The target is low calcium response locus protein R from Pseudomonas.

Target sequence: MKRDPISEWFEQHGYEVRAHFLRKTGIQLGWRFVDSGCEVAWRCEGQRVWIVMFRRLDTRLGLANPFAALYVLAEAARSVLPAPAWLYGNVQVLADSPLAGARLGRFYQRWAGAREPQPGWFELDANRVCSLQDMRKRQKLDRA

Starting minibinder: SKHPFVEILELKDTKDEVYVRIRDLSGDIRILIYDKKTRILRVKTDKETKTFRALSYHIGNYVVFVEFDEEGTVFVLIL

Structure prediction before any mutation:
């Protein structure tokens, strides 16, 4: 079984990693993990971690923090890939994910330092995504 | 390699369709045919054909299809 360094990081940190296939075809799309009620599939391509799929595990249940799985993937990416490490993909994957909101483009450009290298495609600097999580935690503590 | 899960053996991007022949990790040959008008992606082996609706595609350093499954989840197929 071939493993990528992101998969090794996940297993070392207690996550179950499974192969992610295009249904009933034998074509592997990448790997997947579950966190915080979300299922996320990725494929590591050099310094880019392509987000292949991002969905709610159970649509009948609410999510406490829909960004939690994204932060985990960003931490994995920056931990095992040389800087800069990118979360990369098509914006439609995120628009149909639990991260969907009224201002999806604003989130990527303003809060995570996102880039759009081609129309409809995004790059998120993994380190900046992790820094965003840290800033949100500090703001909550400062208000308490 | 740039394509760790597949090897592209043949790629034709025509007016009406995208045709891709690949070898997967198991060494098996797959033929993918995307109809640009219907947005149906057919994935063919010697034994069967499976169909998917692919929302869009992109051809550059990779051949990429963005699709929906039955539950509305968007997948990205990267060749």
């Amino acid at each position: 079984m071939k493993r990528d360094p992101i998969s090794e990081w996940f297993e070392q940190h207690g996550y179950e990693v499974r192969a992610h296939f295009l249904r009933k075809t034998g074509i592997q799309l990448g790997w997947r993990f579950v966190d915080s009620g979300c299922e996320v599939a990725w494929r590591c391509e050099g310094q880019r971690v392509w987000i292949v799929m991002f969905r709610r595990l159970d649509t009948r249940l609410g999510l406490a923090n829909p960004f939690a799985a994204l932060y985990v993937l960003a931490e994995a990416a920056r931990s095992v890939l040389p800087a800069p490490a990118w979360l990369y993909g098509n914006v439609q994957v995120l628009a149909d994910s639990p991260l969907a909101g009224a201002r999806l483009g604003r989130f990527y450009q303003r809060w995570a330092g996102a880039r759009e290298p081609q129309p409809g495609w995004f790059e998120l600097d993994a380190n900046r995504v992790c820094s965003l999580q840290d800033m949100r935690k500090r703001q909550k503590l400062d208000r308490a | 390699s740039k394509h760790p899960f597949v090897e592209i053996l043949e790629l034709k991007d025509t007016k009406d369709e995208v045709y891709v022949r690949i070898r997967d990790l198991s060494g098996d040959i797959r033929i993918l045919i995307y109809d640009k008008k219907t947005r149906i992606l057919r994935v063919k082996t010697d034994k069967e054909t499976k169909t998917f609706r692919a929302l869009s595609y992109h051809i550059g350093n990779y051949v990429v299809f963005v699709e929906f499954d039955e539950e509305g989840t968007v997948f990205v197929l990267i060749l």

All structures and binding effects described here are inferred by computation, and none has been measured.

The first step changes I to V at position 22 and E to L at position 48. The binder's I22 rests against target I27, while its loop residue E48 grazes target K24. The variant is predicted to associate far less readily than the parent. No reliable complex emerges; a shorter side chain may cover I27 poorly, but either edit could be responsible.

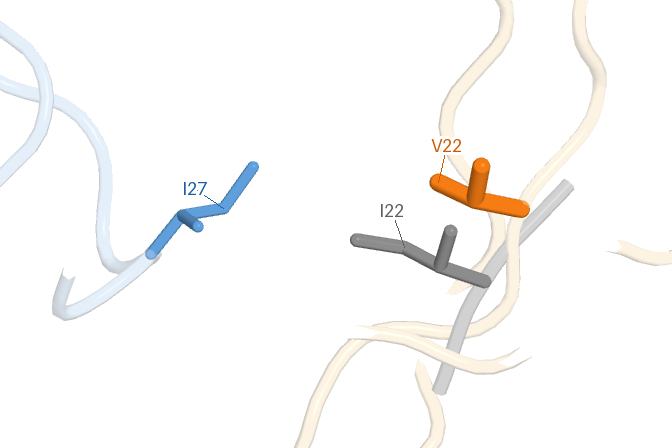
I to V at position 22 beside target I27, with the old side chain gray, the new one orange and target residues blue. In every panel, a dashed line is a polar contact in that particular model; the text counts only contacts that most of the models share.

The next step changes K to N at position 2, a loop site with no lasting target contact. The computed outcome is an improvement, and the variant becomes the parent. N2 lies against target E45 and hydrogen bonds to its backbone, suggesting that a short amide helps secure this end of the binder.

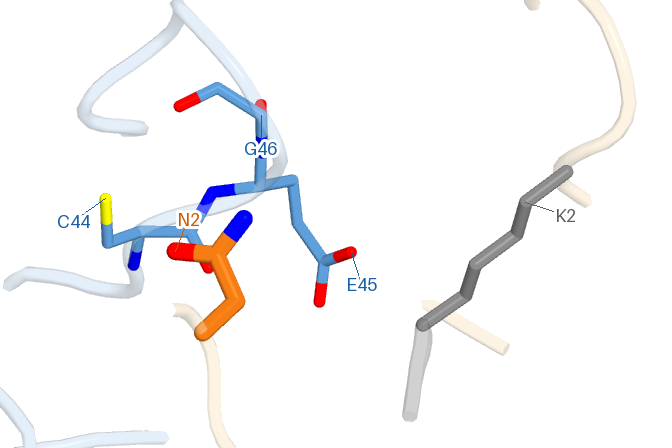
K to N at position 2 near target C44, E45 and G46, with the old binder laid onto the new pose.

R to N at position 30 replaces a strand residue that contacts target I27 and hydrogen bonds to the backbone of target T25. The edit leaves a far weaker predicted binder. It cannot be placed with confidence, so the cause is uncertain, though asparagine's low preference for strands may contribute.

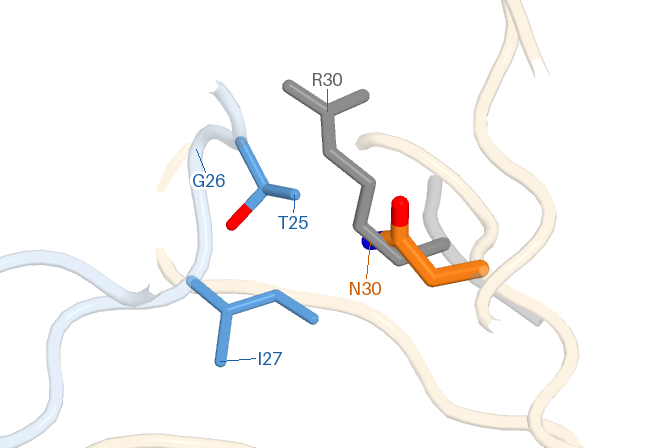
R to N at position 30, with target T25, G26 and I27.

The binder is next changed by S to N at position 1 and L to T at position 32. S1 brushes target P5, and the strand residue L32 meets target I27. What follows for modelled binding is severe impairment. No dependable arrangement is found; less hydrophobic cover for I27 is plausible, but the edits are not separated.

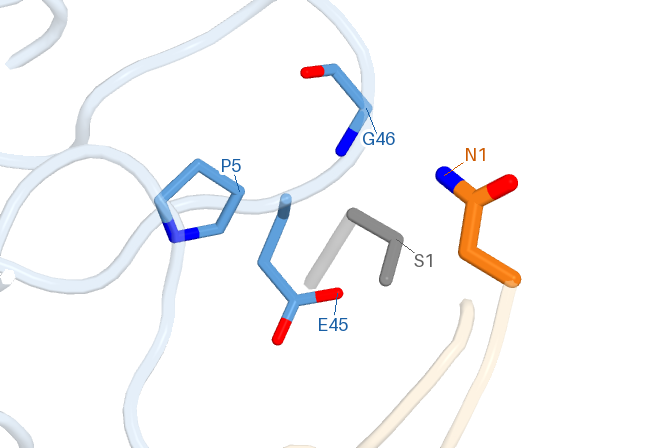
S to N at position 1 near target P5, E45 and G46, with the variant laid onto the parent's pose.

F to N at position 5 accompanies Y to H at position 62. The loop residue F5 lies across target Q28, L29, G30, W31 and R43, while the strand residue Y62 touches target W50 and hydrogen bonds to target E45. This variant is expected to associate less readily than the parent. N5 only skims R43, and H62 keeps the hydrogen bond but leaves W50. Both edits reduce aromatic surface, which probably outweighs new contacts elsewhere with target Q118 and L22.

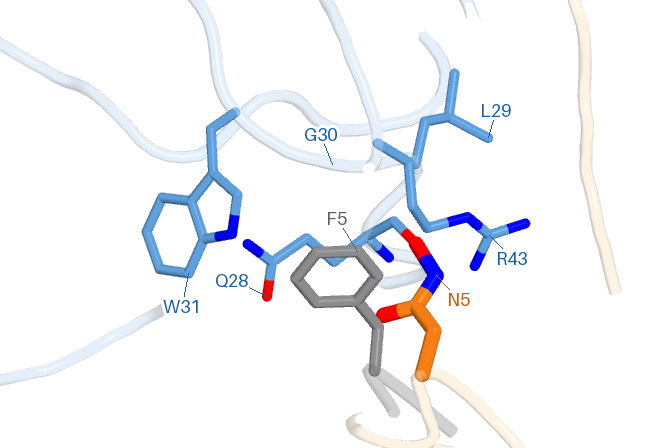
F to N at position 5, with target Q28, L29, G30, W31 and R43.

I to V at position 78 shortens a strand residue that sits against target R43 and W50 and bonds to R43 through its backbone. The predicted outcome for engagement is a large loss. The complex is no longer well defined. Valine offers the same backbone groups, so the missing side-chain carbon probably matters for the fit.

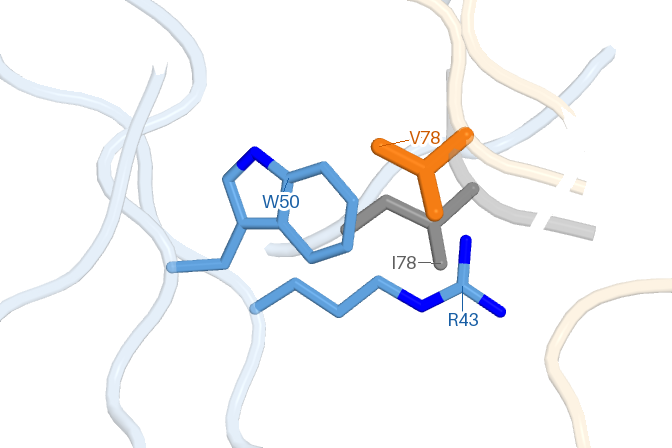
I to V at position 78, with target R43 and W50.

V to L at position 64 enlarges a strand residue lodged against target W50 and W121. The edit yields a much weaker binder in the prediction. No convincing placement remains, perhaps because the two rings leave room for a compact valine but not for leucine.

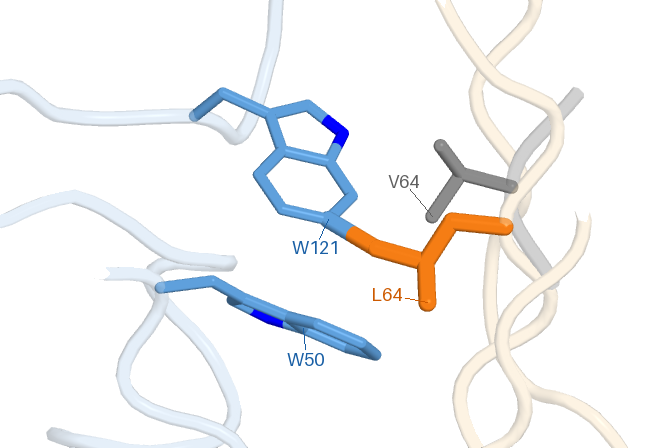
V to L at position 64, with target W50 and W121.

The following step combines H to S at position 3 with F to Y at position 52. The loop residue H3 scarcely reaches target K2, whereas the strand residue F52 presses against target L22 and T25. Computed binding is greatly impaired. The variant has no trustworthy bound structure; burying a hydroxyl at position 52 could be costly, although the loop edit cannot be excluded.

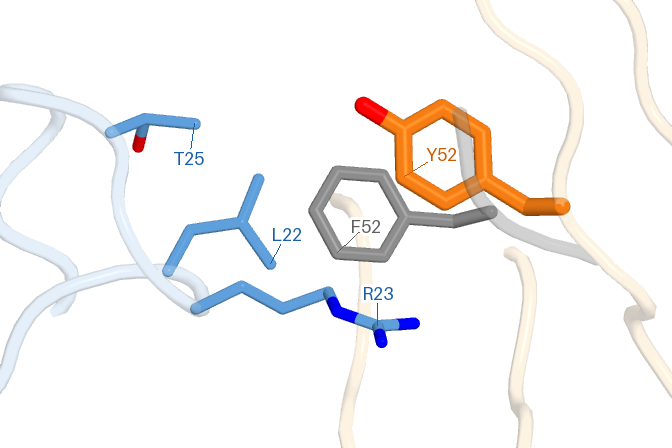
F to Y at position 52, with target L22, R23 and T25.

K to L at position 50 replaces a strand residue in marginal contact with target T25. The variant is predicted to associate more readily and becomes the parent. L50 now meets target R23, and contacts form elsewhere with target L22, R23 and G26, while some with T25 and I27 lapse, including the hydrogen bond from binder R30. Leucine probably helps by removing a positive charge near target R23 and K24 and offering nonpolar surface to their aliphatic stems.

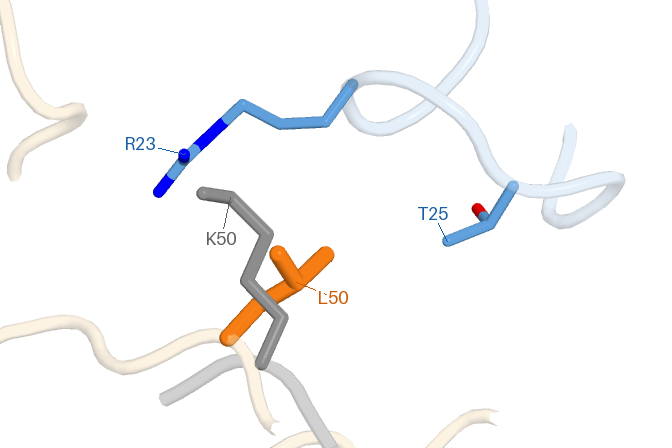
K to L at position 50, with target R23 and T25.

L to F at position 77 alters a strand residue touching target L22 and L29. The modelled result is a large loss of engagement. F77 retains L22 but not L29, and binder V66 parts from target W121. Despite some new contacts elsewhere, the rigid ring seems to fit this site less well than leucine.

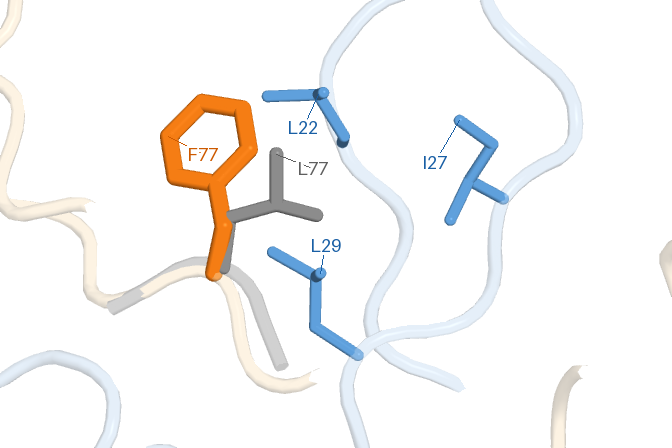
L to F at position 77, with target L22, I27 and L29.

Two strand edits come together, D to M at position 24 and F to H at position 75. D24 contacts target G26 and I27, hydrogen bonding to the G26 backbone, and F75 lies against target L22 and L29. The pair gives a stronger predicted binder and is carried forward. M24 keeps both neighbours without the hydrogen bond, while H75 stays against L29 and hydrogen bonds to target H20. Binder H3 also gains a bond to target R43. The new polar pairing or a more hydrophobic neighbour for I27 could explain the gain, and neither is isolated.

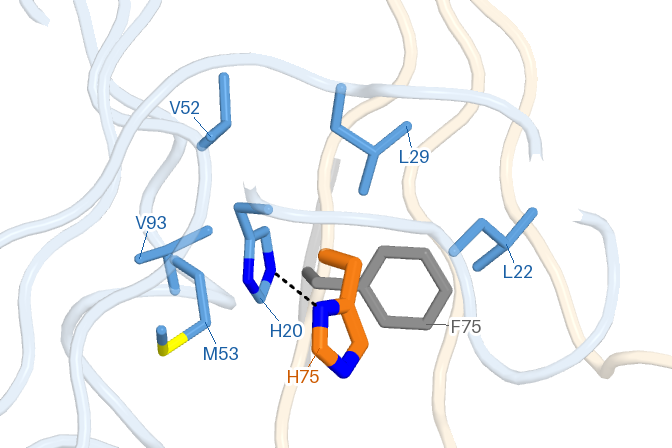
F to H at position 75, with target H20, L22, L29, V52, M53 and V93.

The binder is then changed by M to T at position 24, where methionine covers target G26 and I27. No net effect on computed binding follows, and the parent is retained. T24 barely reaches either residue, so close contact here appears dispensable, although a new salt bridge from binder E48 to target K24 may compensate.

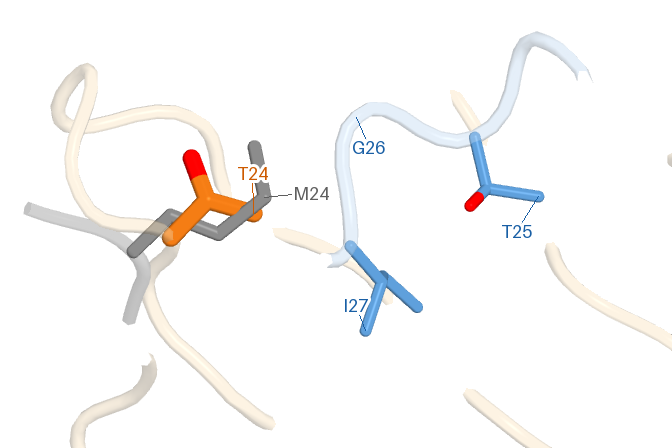
M to T at position 24, with target T25, G26 and I27.

Y to L at position 57 replaces a strand residue resting on target W121. The variant is expected to associate about as readily as the parent and is not adopted. L57 touches the same tryptophan, suggesting that nonpolar surface suffices without an aromatic ring.

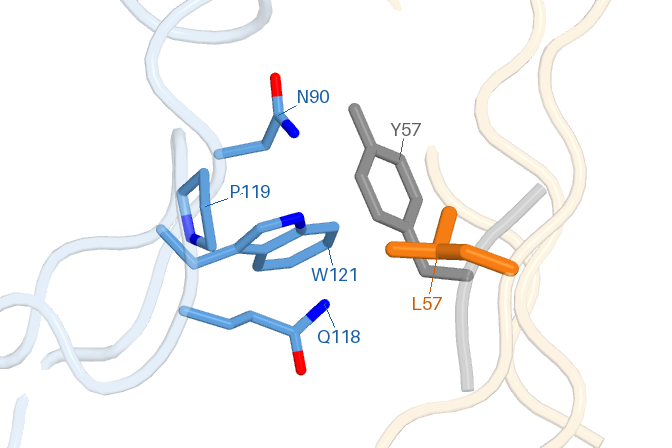
Y to L at position 57, with target N90, Q118, P119 and W121.

V to A at position 43 trims a strand residue in contact with target T25. Predicted engagement is essentially unchanged, and valine stays. A43 only grazes T25, and binder D69 draws away from target R23, so both contacts are probably peripheral.

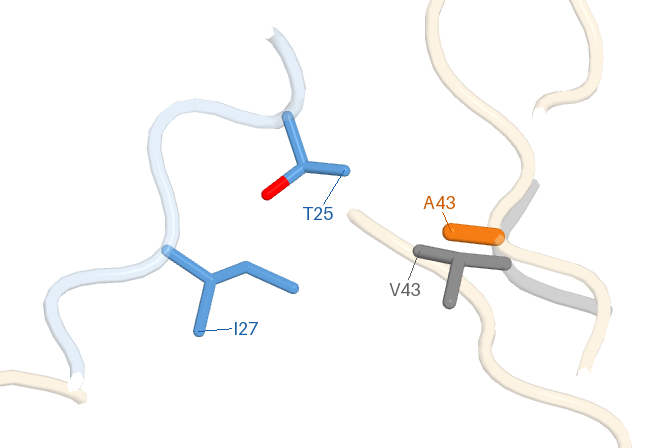
V to A at position 43, with target T25 and I27.

H to N at position 3 is paired with R to V at position 30. In this parent H3 touches and hydrogen bonds to target R43, while R30 meets target I27 and again bonds to the T25 backbone. The edits leave an about equally good predicted binder and are not kept. N3 still touches R43, V30 makes only glancing contacts, and both hydrogen bonds disappear. The R30 bond thus seems inessential; valine may be tolerated where asparagine is not because it favors strands, though the parents also differ.

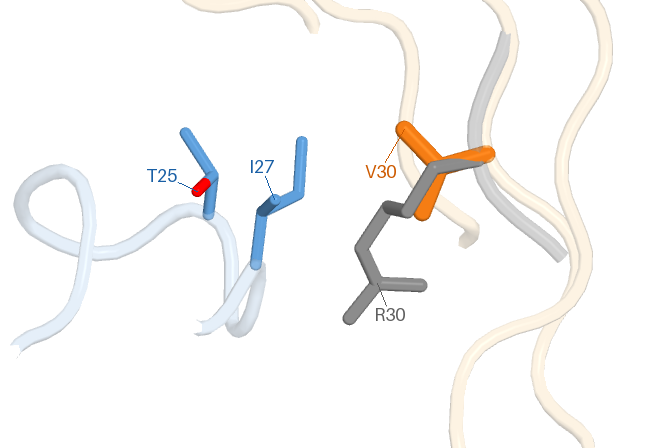
R to V at position 30, with target T25 and I27.

Another step changes L to P at position 25 and R to K at position 30. The loop residue L25 touches target M1, and R30 engages target T25 and I27. There is no net effect on modelled binding, so the parent stands. P25 has no persistent contact, and K30 keeps the bond to the T25 backbone but leaves I27. Neither lost contact appears to contribute much.

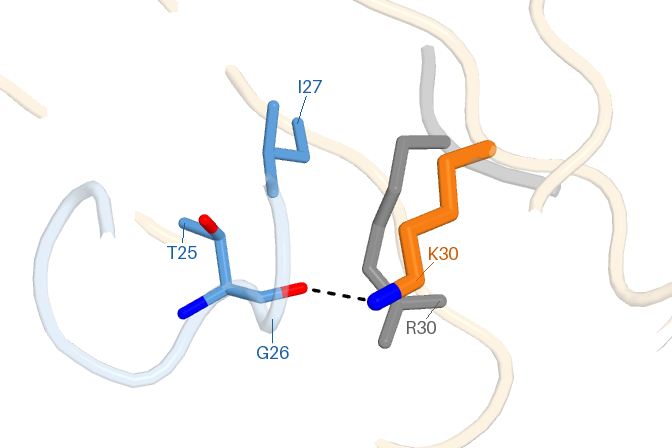
R to K at position 30, with target T25, G26 and I27.

L to F at position 25 comes with T to S at position 73. L25 adjoins target M1, and the strand residue T73 lies against target M53 and R55. Association is predicted to be about as ready as before, and neither edit is retained. F25 finds no stable partner and S73 merely brushes R55, which suggests that both side chains play minor parts.

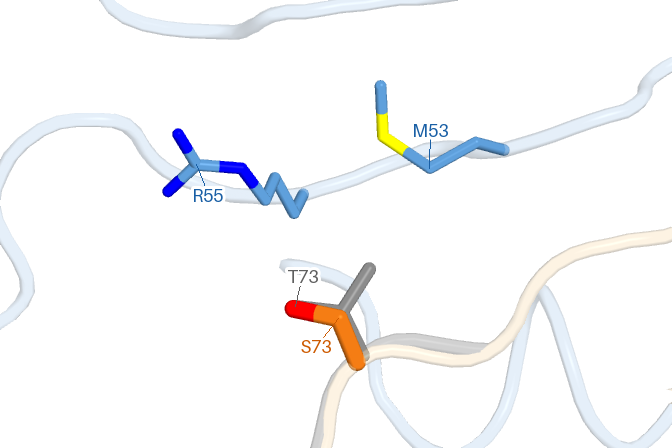
T to S at position 73, with target M53 and R55.

H to N at position 3 returns, now with E to V at position 67. H3 hydrogen bonds to target R43, and the strand residue E67 lies against target L22. The computed outcome is an improvement, and both edits are kept. N3 touches R43 without the bond, V67 stays against L22, and binder E71 gains contact with target R23. Valine plausibly suits a strand beside leucine better than glutamate does. The earlier neutral pair containing N3 hints at the same reading, but neither edit is tested alone.

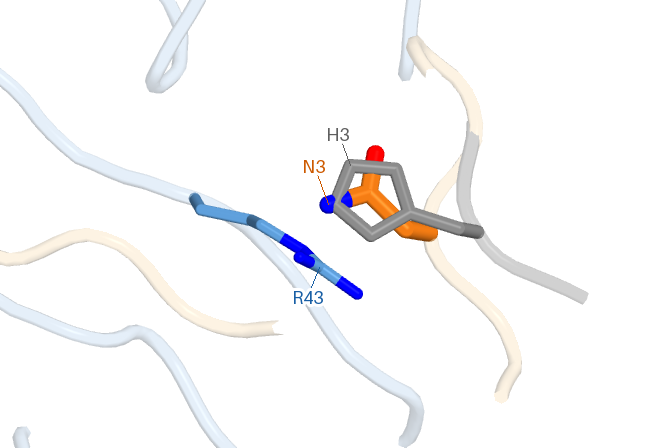
H to N at position 3, with target R43.

This variant is the best of the series and is predicted to bind far better than the start. It carries N2, N3, M24, L50, V67 and H75.

Final sequence: SNNPFVEILELKDTKDEVYVRIRMLSGDIRILIYDKKTRILRVKTDKETLTFRALSYHIGNYVVFVVFDEEGTVHVLIL

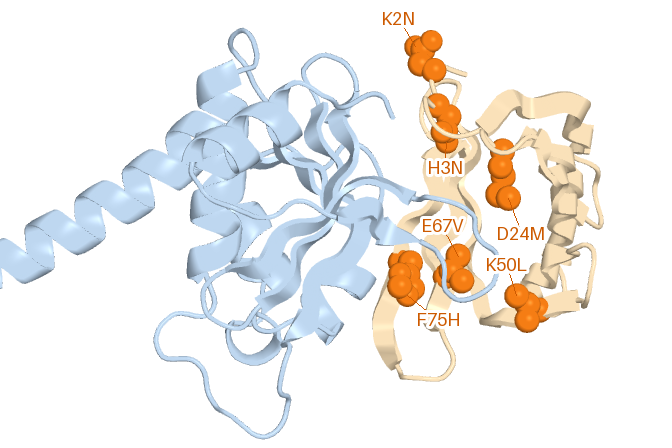
The whole final complex, with the target pale blue, the binder pale orange and side chains that differ from the start as orange spheres.

The predictions favor a binder that pairs a strand with the target, through the backbones of binder V76 and target V52, and surrounds it with closely sized hydrophobic side chains. The clearest preferences are valine at position 64 against target W50 and W121, leucine at 77 against target L29, and isoleucine at 78 against target R43 and W50. Paired edits suggest, less firmly, keeping aromatic F5, F52 and Y62 on the binder, along with I22 and L32 over target I27.

Around this core, they favor asparagine at position 2 near the target's R43 to E45 stretch, and leucine in place of lysine at 50 beside target R23 and K24. Valine at 67 against target L22 and histidine at 75 bonded to target H20 each belong to a favorable pair. Binder positions 24, 25, 43, 57 and 73 appear more permissive, as does 30 apart from asparagine. What the predictions most consistently disfavor is resizing the core, where adding or removing a single carbon can bring a large loss in expected binding.